Researcher: The target is a lysozyme inhibitor LprI family protein from Escherichia coli, possibly one domain of it, and the binder is a nanobody. Both chains are numbered sequentially.
Target sequence: RMAFANADSDLSTVWSKLTPAKKKDLLPSQRQWIKTKDAMCGKVSMQGTDAEVKKMVDCQTQMTLSRIAFLRKQ
Starting nanobody, the first working design: QVQLVESGGGLVQAGGSLRLSCAASGITYSINAMGWYRQAPGKERELVAGIILGSGITYYADSVKGRFTISRDNAKNTVYLQMNSLKPEDTAVYYCAALDVSYEVRRYWGQGTQVTVSS

Predicted structure:
């Protein structure tokens, strides 16, 4: 369902609005953040019980919203 | 290469508080995140709280939001989990974890510390 898809789309938008200089400075940390989020939450998947999928999706969504807030302050 | 040592577990009455500590040692400069997982008997290990070391951004599972707080000592590679308003459902072995994602994902675990919440 769509809360993560919305958060992920918003992240892409916030990222795209950064200046080239800020993108250059932040790109290494952005790549590491993606790996960290996936390692912490589990990669987005529809496999597993409904409860397992919900926990993974909620984690992915919360992490993504937090990263958006961080990027907006840059 | 990275060793994690947890402390602070124990037996506490429902409504009480505990503070867990996790000290990381060894080759720690590449650790990207640290966090706490827990595992109750017969259940899968679940992420409870995490912190991204560079940004300080935190995550909490829904079941612990508002009751647990993860924090970090900036001068040391130590993270804490302040657990307030404890419930019997919080009874589990709590594991500290550290993530190194600079190359291939490497995950490090502590030995675990038992938290038991009596009613």
């Amino acid at each position: 369902r769509m809360a993560f898809a919305n958060a992920d789309s918003d992240l892409s938008t916030v990222w795209s609005k950064l200046t080239p200089a800020k993108k250059k400075d932040l790109l290494p940390s952005q790549r590491q953040w993606i790996k960290t989020k996936d390692a912490m939450c589990g990669k987005v998947s529809m496999q597993g019980t409904d409860a397992e999928v919900k926990k993974m999706v909620d984690c992915q969504t919360q992490m993504t919203l937090s990263r958006i807030a961080f990027l907006r302050k840059q | 290469q990275v060793q994690l040592v947890e402390s602070g577990g124990g037996l506490v009455q429902a409504g009480g508080s505990l503070r867990l500590s996790c000290a990381a040692s060894g080759i720690t400069y590449s650790i990207n995140a640290m966090g706490w997982y827990r595992q109750a008997p017969g259940k899968e290990r679940e992420l409870v709280a995490g912190i991204i070391l560079g940004s300080g951004i935190t995550y909490y599972a829904d079941s612990v939001k508002g009751r647990f707080t993860i924090s970090r000592d900036n001068a040391k590679n130590t993270v804490y989990l302040q657990m307030n308003s404890l419930k019997p459902e919080d009874t589990a072995v709590y594991y500290c974890a550290a993530l190194d994602v600079s190359y291939e994902v490497r995950r490090y675990w502590g030995q675990g510390t038992q938290v038991t919440v009596s009613s």

Modeller: No binding has been measured here: the structures and the effects of every mutation are all computed by a model.

Researcher: S55 sits in CDR2 and has no steady contact with the target. Is predicted binding to the target enhanced by the S55W variant?

Modeller: No, it is predicted to be diminished. The model doesn't settle on how W55 would sit, so there are no new contacts to read. A likely reason is size: a bulky indole replaces a very small side chain. The working design stays unchanged.

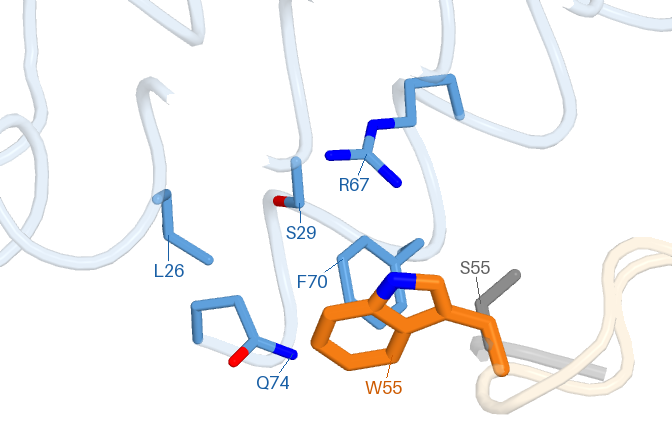
S55W, with the old side chain in gray, the new one in orange and target residues L26, S29, R67, F70 and Q74 in blue, laid onto the earlier design's pose. These views use one predicted model apiece and draw its polar contacts as dashes; some don't hold up in repeat predictions, and the text doesn't count them.

Researcher: V101, in CDR3, packs against the target's Q32 and K35, and its backbone hydrogen-bonds to K35. Does V101Q impair predicted binding of this binder to the target?

Modeller: Yes, binding is predicted to be badly impaired. No reliable placement emerges for Q101. Glutamine is longer than valine as well as polar, so it may not fit the space valine fills. V101 is kept.

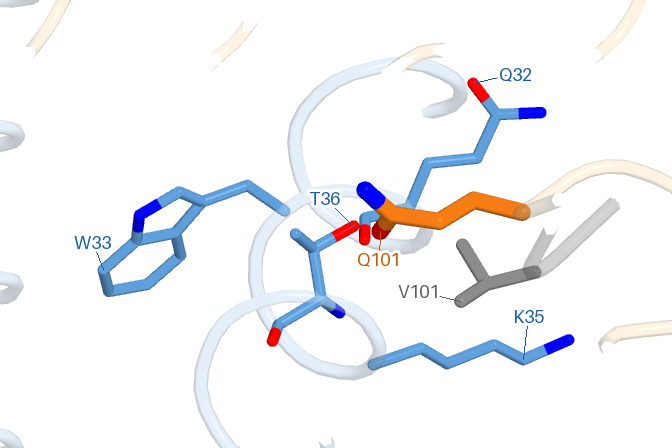
V101Q beside target residues Q32, W33, K35 and T36, laid onto the earlier design's pose.

Researcher: Back to S55, still without a steady partner. What is the best estimate: does S55D strengthen, weaken or preserve binding to the target?

Modeller: Weakens, by this estimate, and plainly so. The position of D55 is uncertain, so the contacts don't explain the loss. Aspartate is still fairly small, which makes its negative charge the likelier problem. S55 remains.

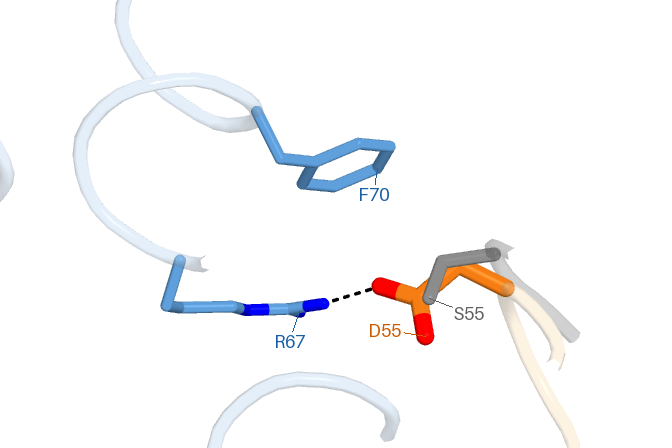
S55D beside target residues R67 and F70.

Researcher: The next design pairs N32Q with S55H. N32, in CDR1, hydrogen-bonds to the target's own Q32; S55 touches nothing steadily. Is predicted binding enhanced by N32Q + S55H?

Modeller: No, it is predicted to be greatly diminished. Neither new side chain can be placed with confidence. The extra length of glutamine may disturb the hydrogen bond that asparagine makes, but histidine arrives at the same time, so the blame can't be divided. The working design is still the starting one.

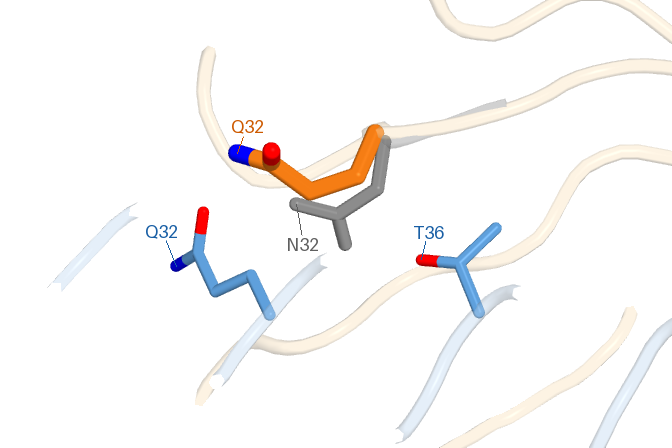
N32Q beside target residues Q32 and T36, laid onto the earlier design's pose.

Researcher: N32Q returns, now with R107K. The side chain of R107, in CDR3, hydrogen-bonds to the backbone of the target's A39. Does N32Q + R107K impair predicted binding?

Modeller: Yes, a large impairment is predicted, again without a dependable pose. Lysine keeps arginine's positive charge but has fewer groups for hydrogen bonding, so charge alone may not be enough at 107. N32Q could equally be responsible. Neither mutation is carried forward.

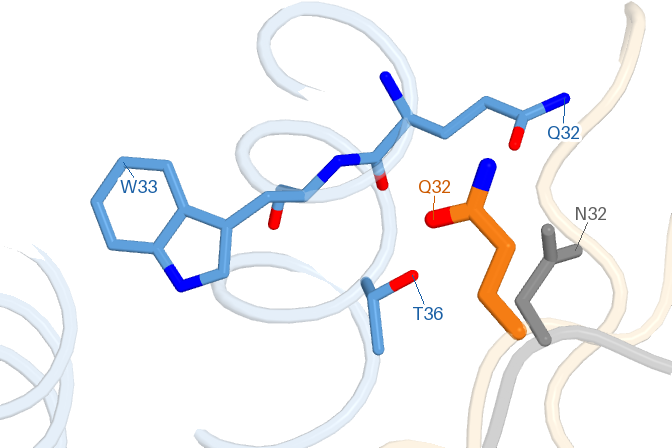
N32Q beside target residues Q32, W33 and T36, laid onto the earlier design's pose.

Researcher: I57, in CDR2, packs against the target's S66. Would I57S be expected to strengthen, weaken or preserve binding?

Modeller: Strengthens, by this estimate. S57 now hydrogen-bonds to S66, and elsewhere V105 comes to pack on A39. The likely reason is matched polarity: a hydroxyl suits a serine partner better than a greasy side chain does. I57S joins the working design.

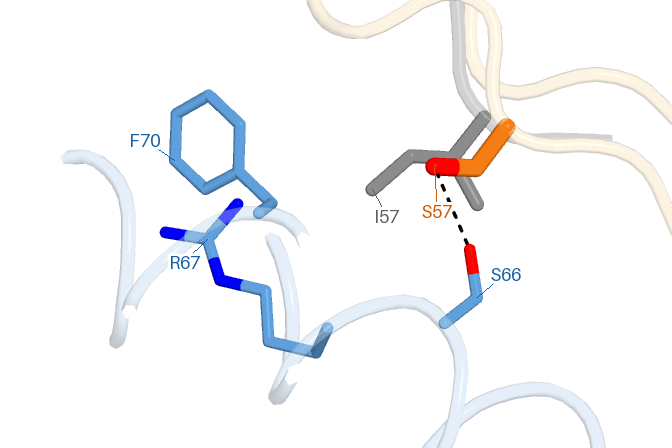
I57S beside target residues S66, R67 and F70.

Researcher: In this new working design, S55 packs on the target's F70, while L99 in CDR3 packs on A39 and M40. Is predicted binding enhanced by S55L + L99P?

Modeller: No, it is predicted to be diminished. L55 packs on W33 instead of F70, while P99 still reaches A39 and M40. S57 gains hydrogen bonds to W33 and to the backbone of M63, and I52 packs on K37. Against that, E46 loses its salt bridge with K55, and V101 and Y103 lose their backbone hydrogen bonds to K35. Those losses probably outweigh the gains, though which mutation causes them is unclear. Both are dropped.

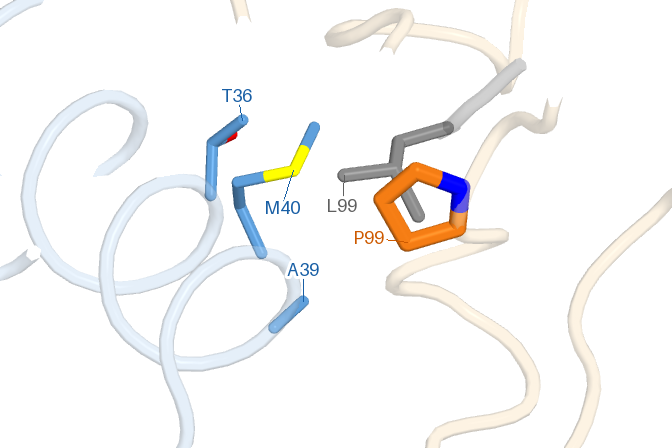
L99P beside target residues T36, A39 and M40.

Researcher: N32 now makes only slight contact with the target's Q32 and T36, and R107 still hydrogen-bonds to the backbone of A39. Does N32H + R107M impair predicted binding?

Modeller: Yes, binding is predicted to be severely impaired, and the model gives no trustworthy pose for either residue. Methionine has no charge and can't replace arginine's side-chain hydrogen bond, which may be part of the cost. The share due to N32H is unknown. The working design keeps N32 and R107.

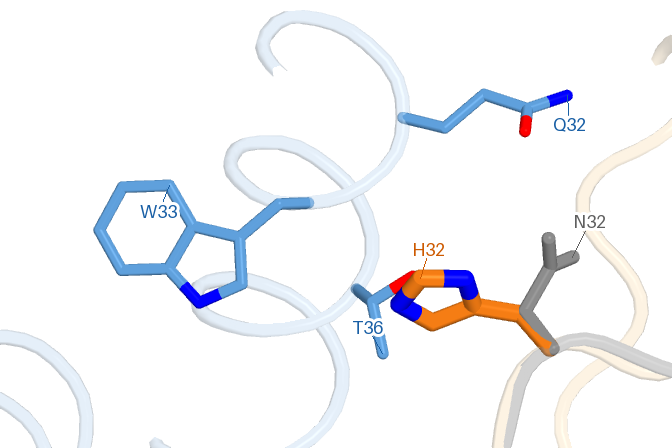
N32H beside target residues Q32, W33 and T36, laid onto the earlier design's pose.

Researcher: S57 hydrogen-bonds to S66, and Y103, in CDR3, uses its backbone to hydrogen-bond to K35. What is the best estimate for S57D + Y103T: stronger, weaker or preserved binding?

Modeller: Preserves it, by this estimate. D57 keeps the bond to S66, packs on it too, and adds a salt bridge with the target's R67. T103 keeps the K35 bond, as a backbone contact can survive a change of side chain. I52 also packs on W33, and Y59 on M63. Why the added contacts bring no predicted gain isn't clear from the pose. The working design stays with S57 and Y103.

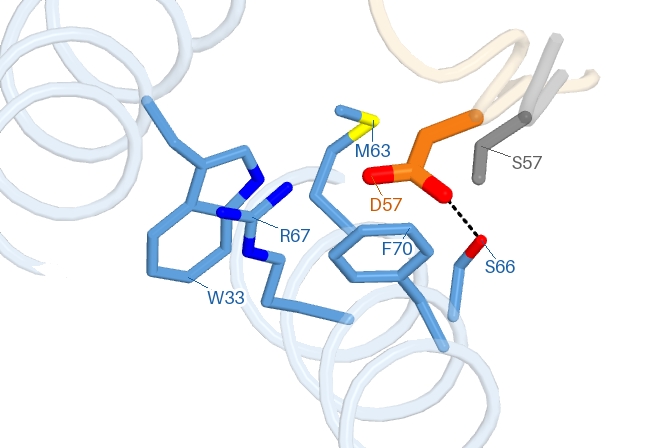
S57D beside target residues W33, M63, S66, R67 and F70.

Researcher: V101 still packs on Q32 and K35 and holds K35 through its backbone. Is predicted binding enhanced by V101T alone?

Modeller: No, it is predicted to be far weaker. T101 has no confidently modelled position. Threonine is close to valine in size and shape, so bulk is an unlikely cause, and the contacts offer no other explanation. V101 stays.

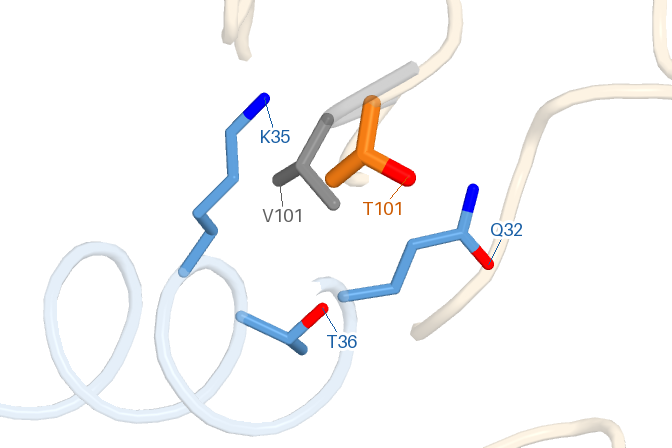
V101T beside target residues Q32, K35 and T36, laid onto the earlier design's pose.

Researcher: Y59, in CDR2, packs on the target's C59 and Q62, and L99 on A39 and M40. Does Y59L + L99F impair predicted binding?

Modeller: No, it is predicted to improve binding. L59 keeps its contacts and adds M63; F99 still packs on A39 and M40. The side chain of Y37 gains a hydrogen bond to the backbone of M40. L47 loses M40, V105 loses A39, and V101 loses its backbone bond to K35. Nonpolar side chains plausibly suit the methionines here, but the two mutations can't be credited separately. Both enter the working design.

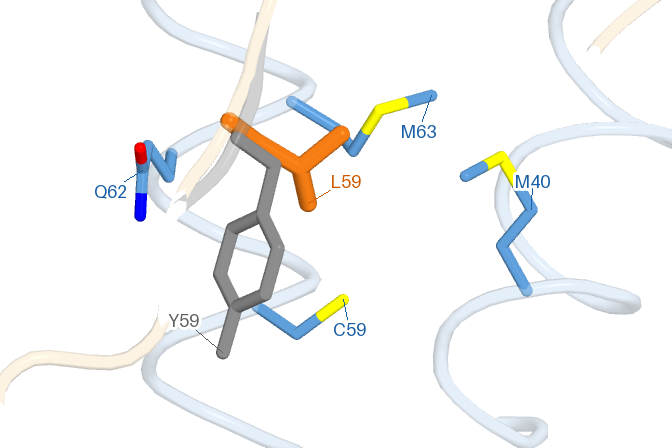
Y59L beside target residues M40, C59, Q62 and M63.

Researcher: T58, in CDR2, only grazes S66, and F99 packs on A39 and M40. Would T58H + F99W strengthen, weaken or preserve binding?

Modeller: Weakens, by this estimate. H58 still only grazes S66, and W99 touches the same two residues as F99. I52 gains T36, S57 bonds to S66, and V101 regains its backbone bond to K35, but Y37 loses the M40 backbone and R107 no longer packs on A39. Tryptophan's larger ring may push neighbors out of place, although T58H could contribute. T58 and F99 stay.

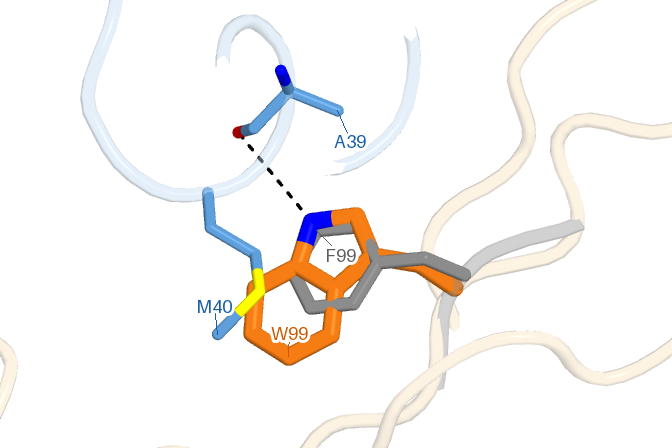
F99W beside target residues A39 and M40.

Researcher: In the working design S57 has just a marginal contact with S66. Is predicted binding enhanced by S57G?

Modeller: No, a large loss is predicted. G57 has the same marginal contact, so the contacts don't account for the size of the drop. Glycine removes the hydroxyl and makes the backbone more flexible, and either could matter. S57 is retained.

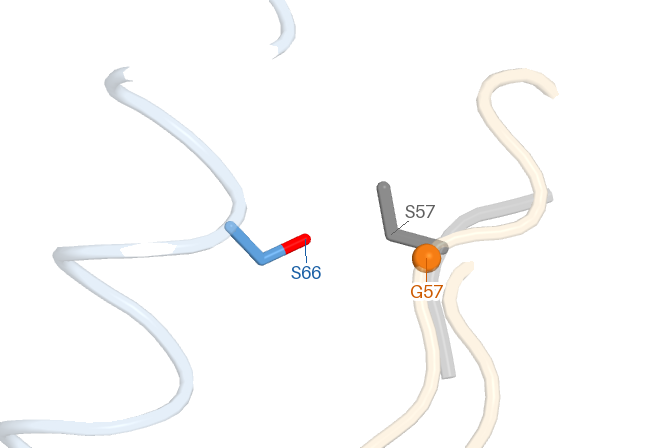
S57G beside target residue S66.

Researcher: G50, at the start of CDR2, lightly touches M40, and F99 packs on A39 and M40. Does G50P + F99Y impair predicted binding?

Modeller: Yes, binding is predicted to be heavily impaired, with both new residues left in doubtful positions. Proline is rigid and could distort the loop; tyrosine brings a polar hydroxyl to a nonpolar contact. The pair can't be separated. The working design keeps G50 and F99.

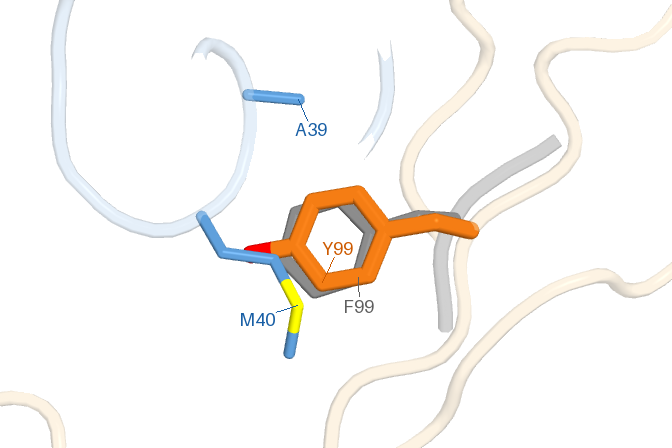
F99Y beside target residues A39 and M40.

Researcher: T28, in CDR1, has no steady contact, and L59 packs on C59, Q62 and M63. What is the best estimate for T28I + L59Y, which restores the original tyrosine at 59?

Modeller: Weakens, by this estimate. Y59 reaches the same three residues and I28 still touches nothing steadily. E44 packs on E52, L47 on M40, and T58 makes a backbone bond to S66. However, I52 loses M63, Y60 loses its backbone bond to Q62, and D62 loses its salt bridge with K54. Tyrosine's greater size may cause that shift, with T28I a possible contributor. L59 and T28 stay.

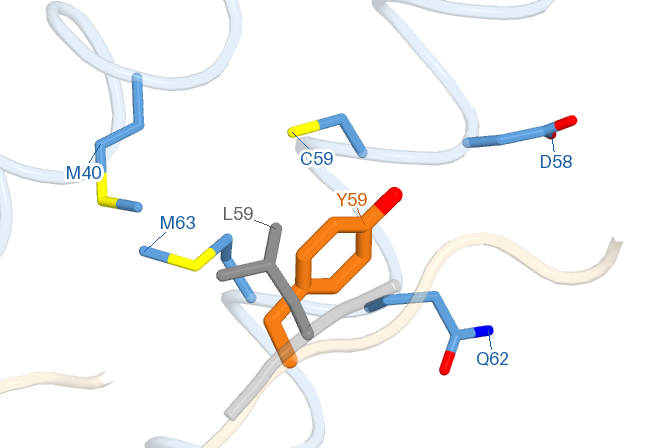
L59Y beside target residues M40, D58, C59, Q62 and M63.

Researcher: R107 now packs on A39. Is predicted binding enhanced by R107Y?

Modeller: No, it is predicted to be much diminished, and the model can't place Y107 securely. This mutation comes alone, so the loss belongs to it. Tyrosine gives up arginine's positive charge and flexible reach, a plausible reason. R107 remains.

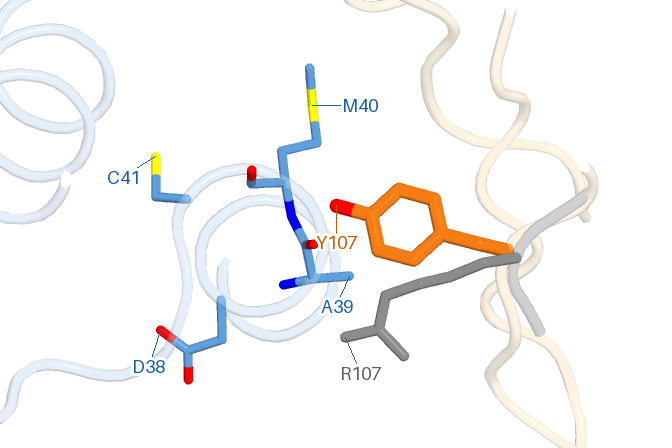
R107Y beside target residues D38, A39, M40 and C41, laid onto the earlier design's pose.

Researcher: S55 packs on F70, and V101 packs on Q32 and K35 without its former backbone bond. Does S55T + V101T impair predicted binding?

Modeller: No, it is predicted to improve binding. T55 still packs on F70. T101 hydrogen-bonds to the target's Q32 and T36 and packs on K35 and T36, while N32 gains a bond to T36. Threonine's hydroxyl probably helps among these polar partners. V101T fared badly alone in an earlier working design, so its effect seems to depend on the surrounding residues, S55T included. Both mutations are carried forward.

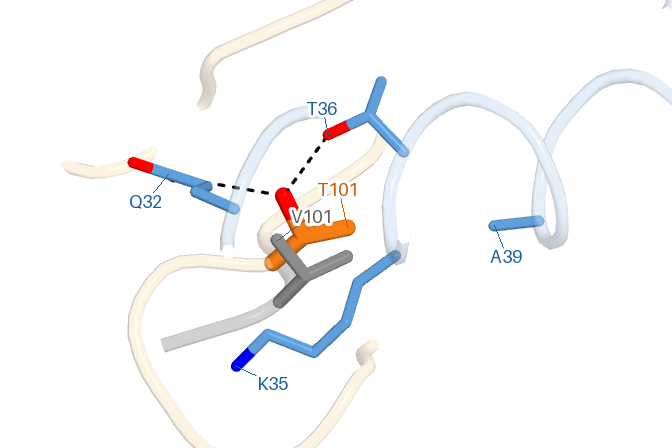
V101T beside target residues Q32, K35, T36 and A39.

Researcher: Which design is the overall best?

Modeller: This last one, with I57S, Y59L, L99F, S55T and V101T together. It is predicted to bind far better than the starting nanobody, and its modelled interface is confident.
Final design: QVQLVESGGGLVQAGGSLRLSCAASGITYSINAMGWYRQAPGKERELVAGIILGTGSTLYADSVKGRFTISRDNAKNTVYLQMNSLKPEDTAVYYCAAFDTSYEVRRYWGQGTQVTVSS

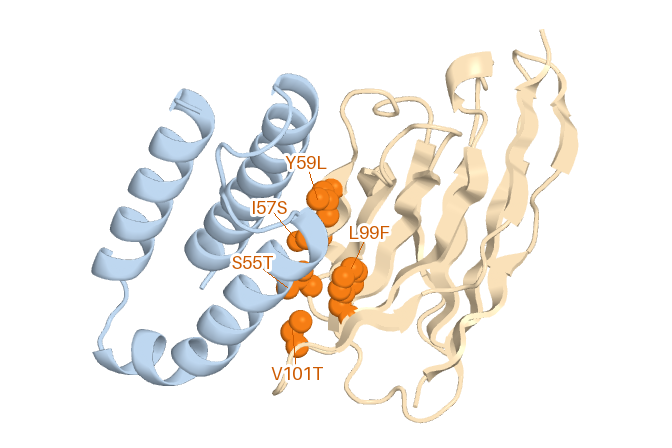
The whole final complex, with the target in pale blue, the binder in pale orange and the side chains that differ from the start as orange spheres.

Researcher: What does this target want from a binder?

Modeller: The predictions favor a nonpolar center with polar and charged contacts around it. At 99, phenylalanine against A39 and M40 looks best; proline, tryptophan and tyrosine all came in weaker designs, though always with a second mutation. At 59, leucine against C59, Q62 and M63 is favored over tyrosine, with the same caution.

Position 55 favors a small side chain near F70: tryptophan and aspartate each weaken predicted binding alone. Position 57 favors a small polar one near S66; aspartate is tolerated alongside Y103T, but glycine is best avoided. At 101, threonine suits the final design, yet not the earlier one, so it should be judged in context.

R107 is best left alone, since every replacement tried accompanies a large predicted loss, and R107Y does so unaided. N32 also looks worth keeping, though it was never changed by itself. E46 and D62, untested by mutation, form salt bridges with the target's K55 and K54. Further negative charge near E52 and D58 is a risk, because E44 and D62 already sit close to those like charges.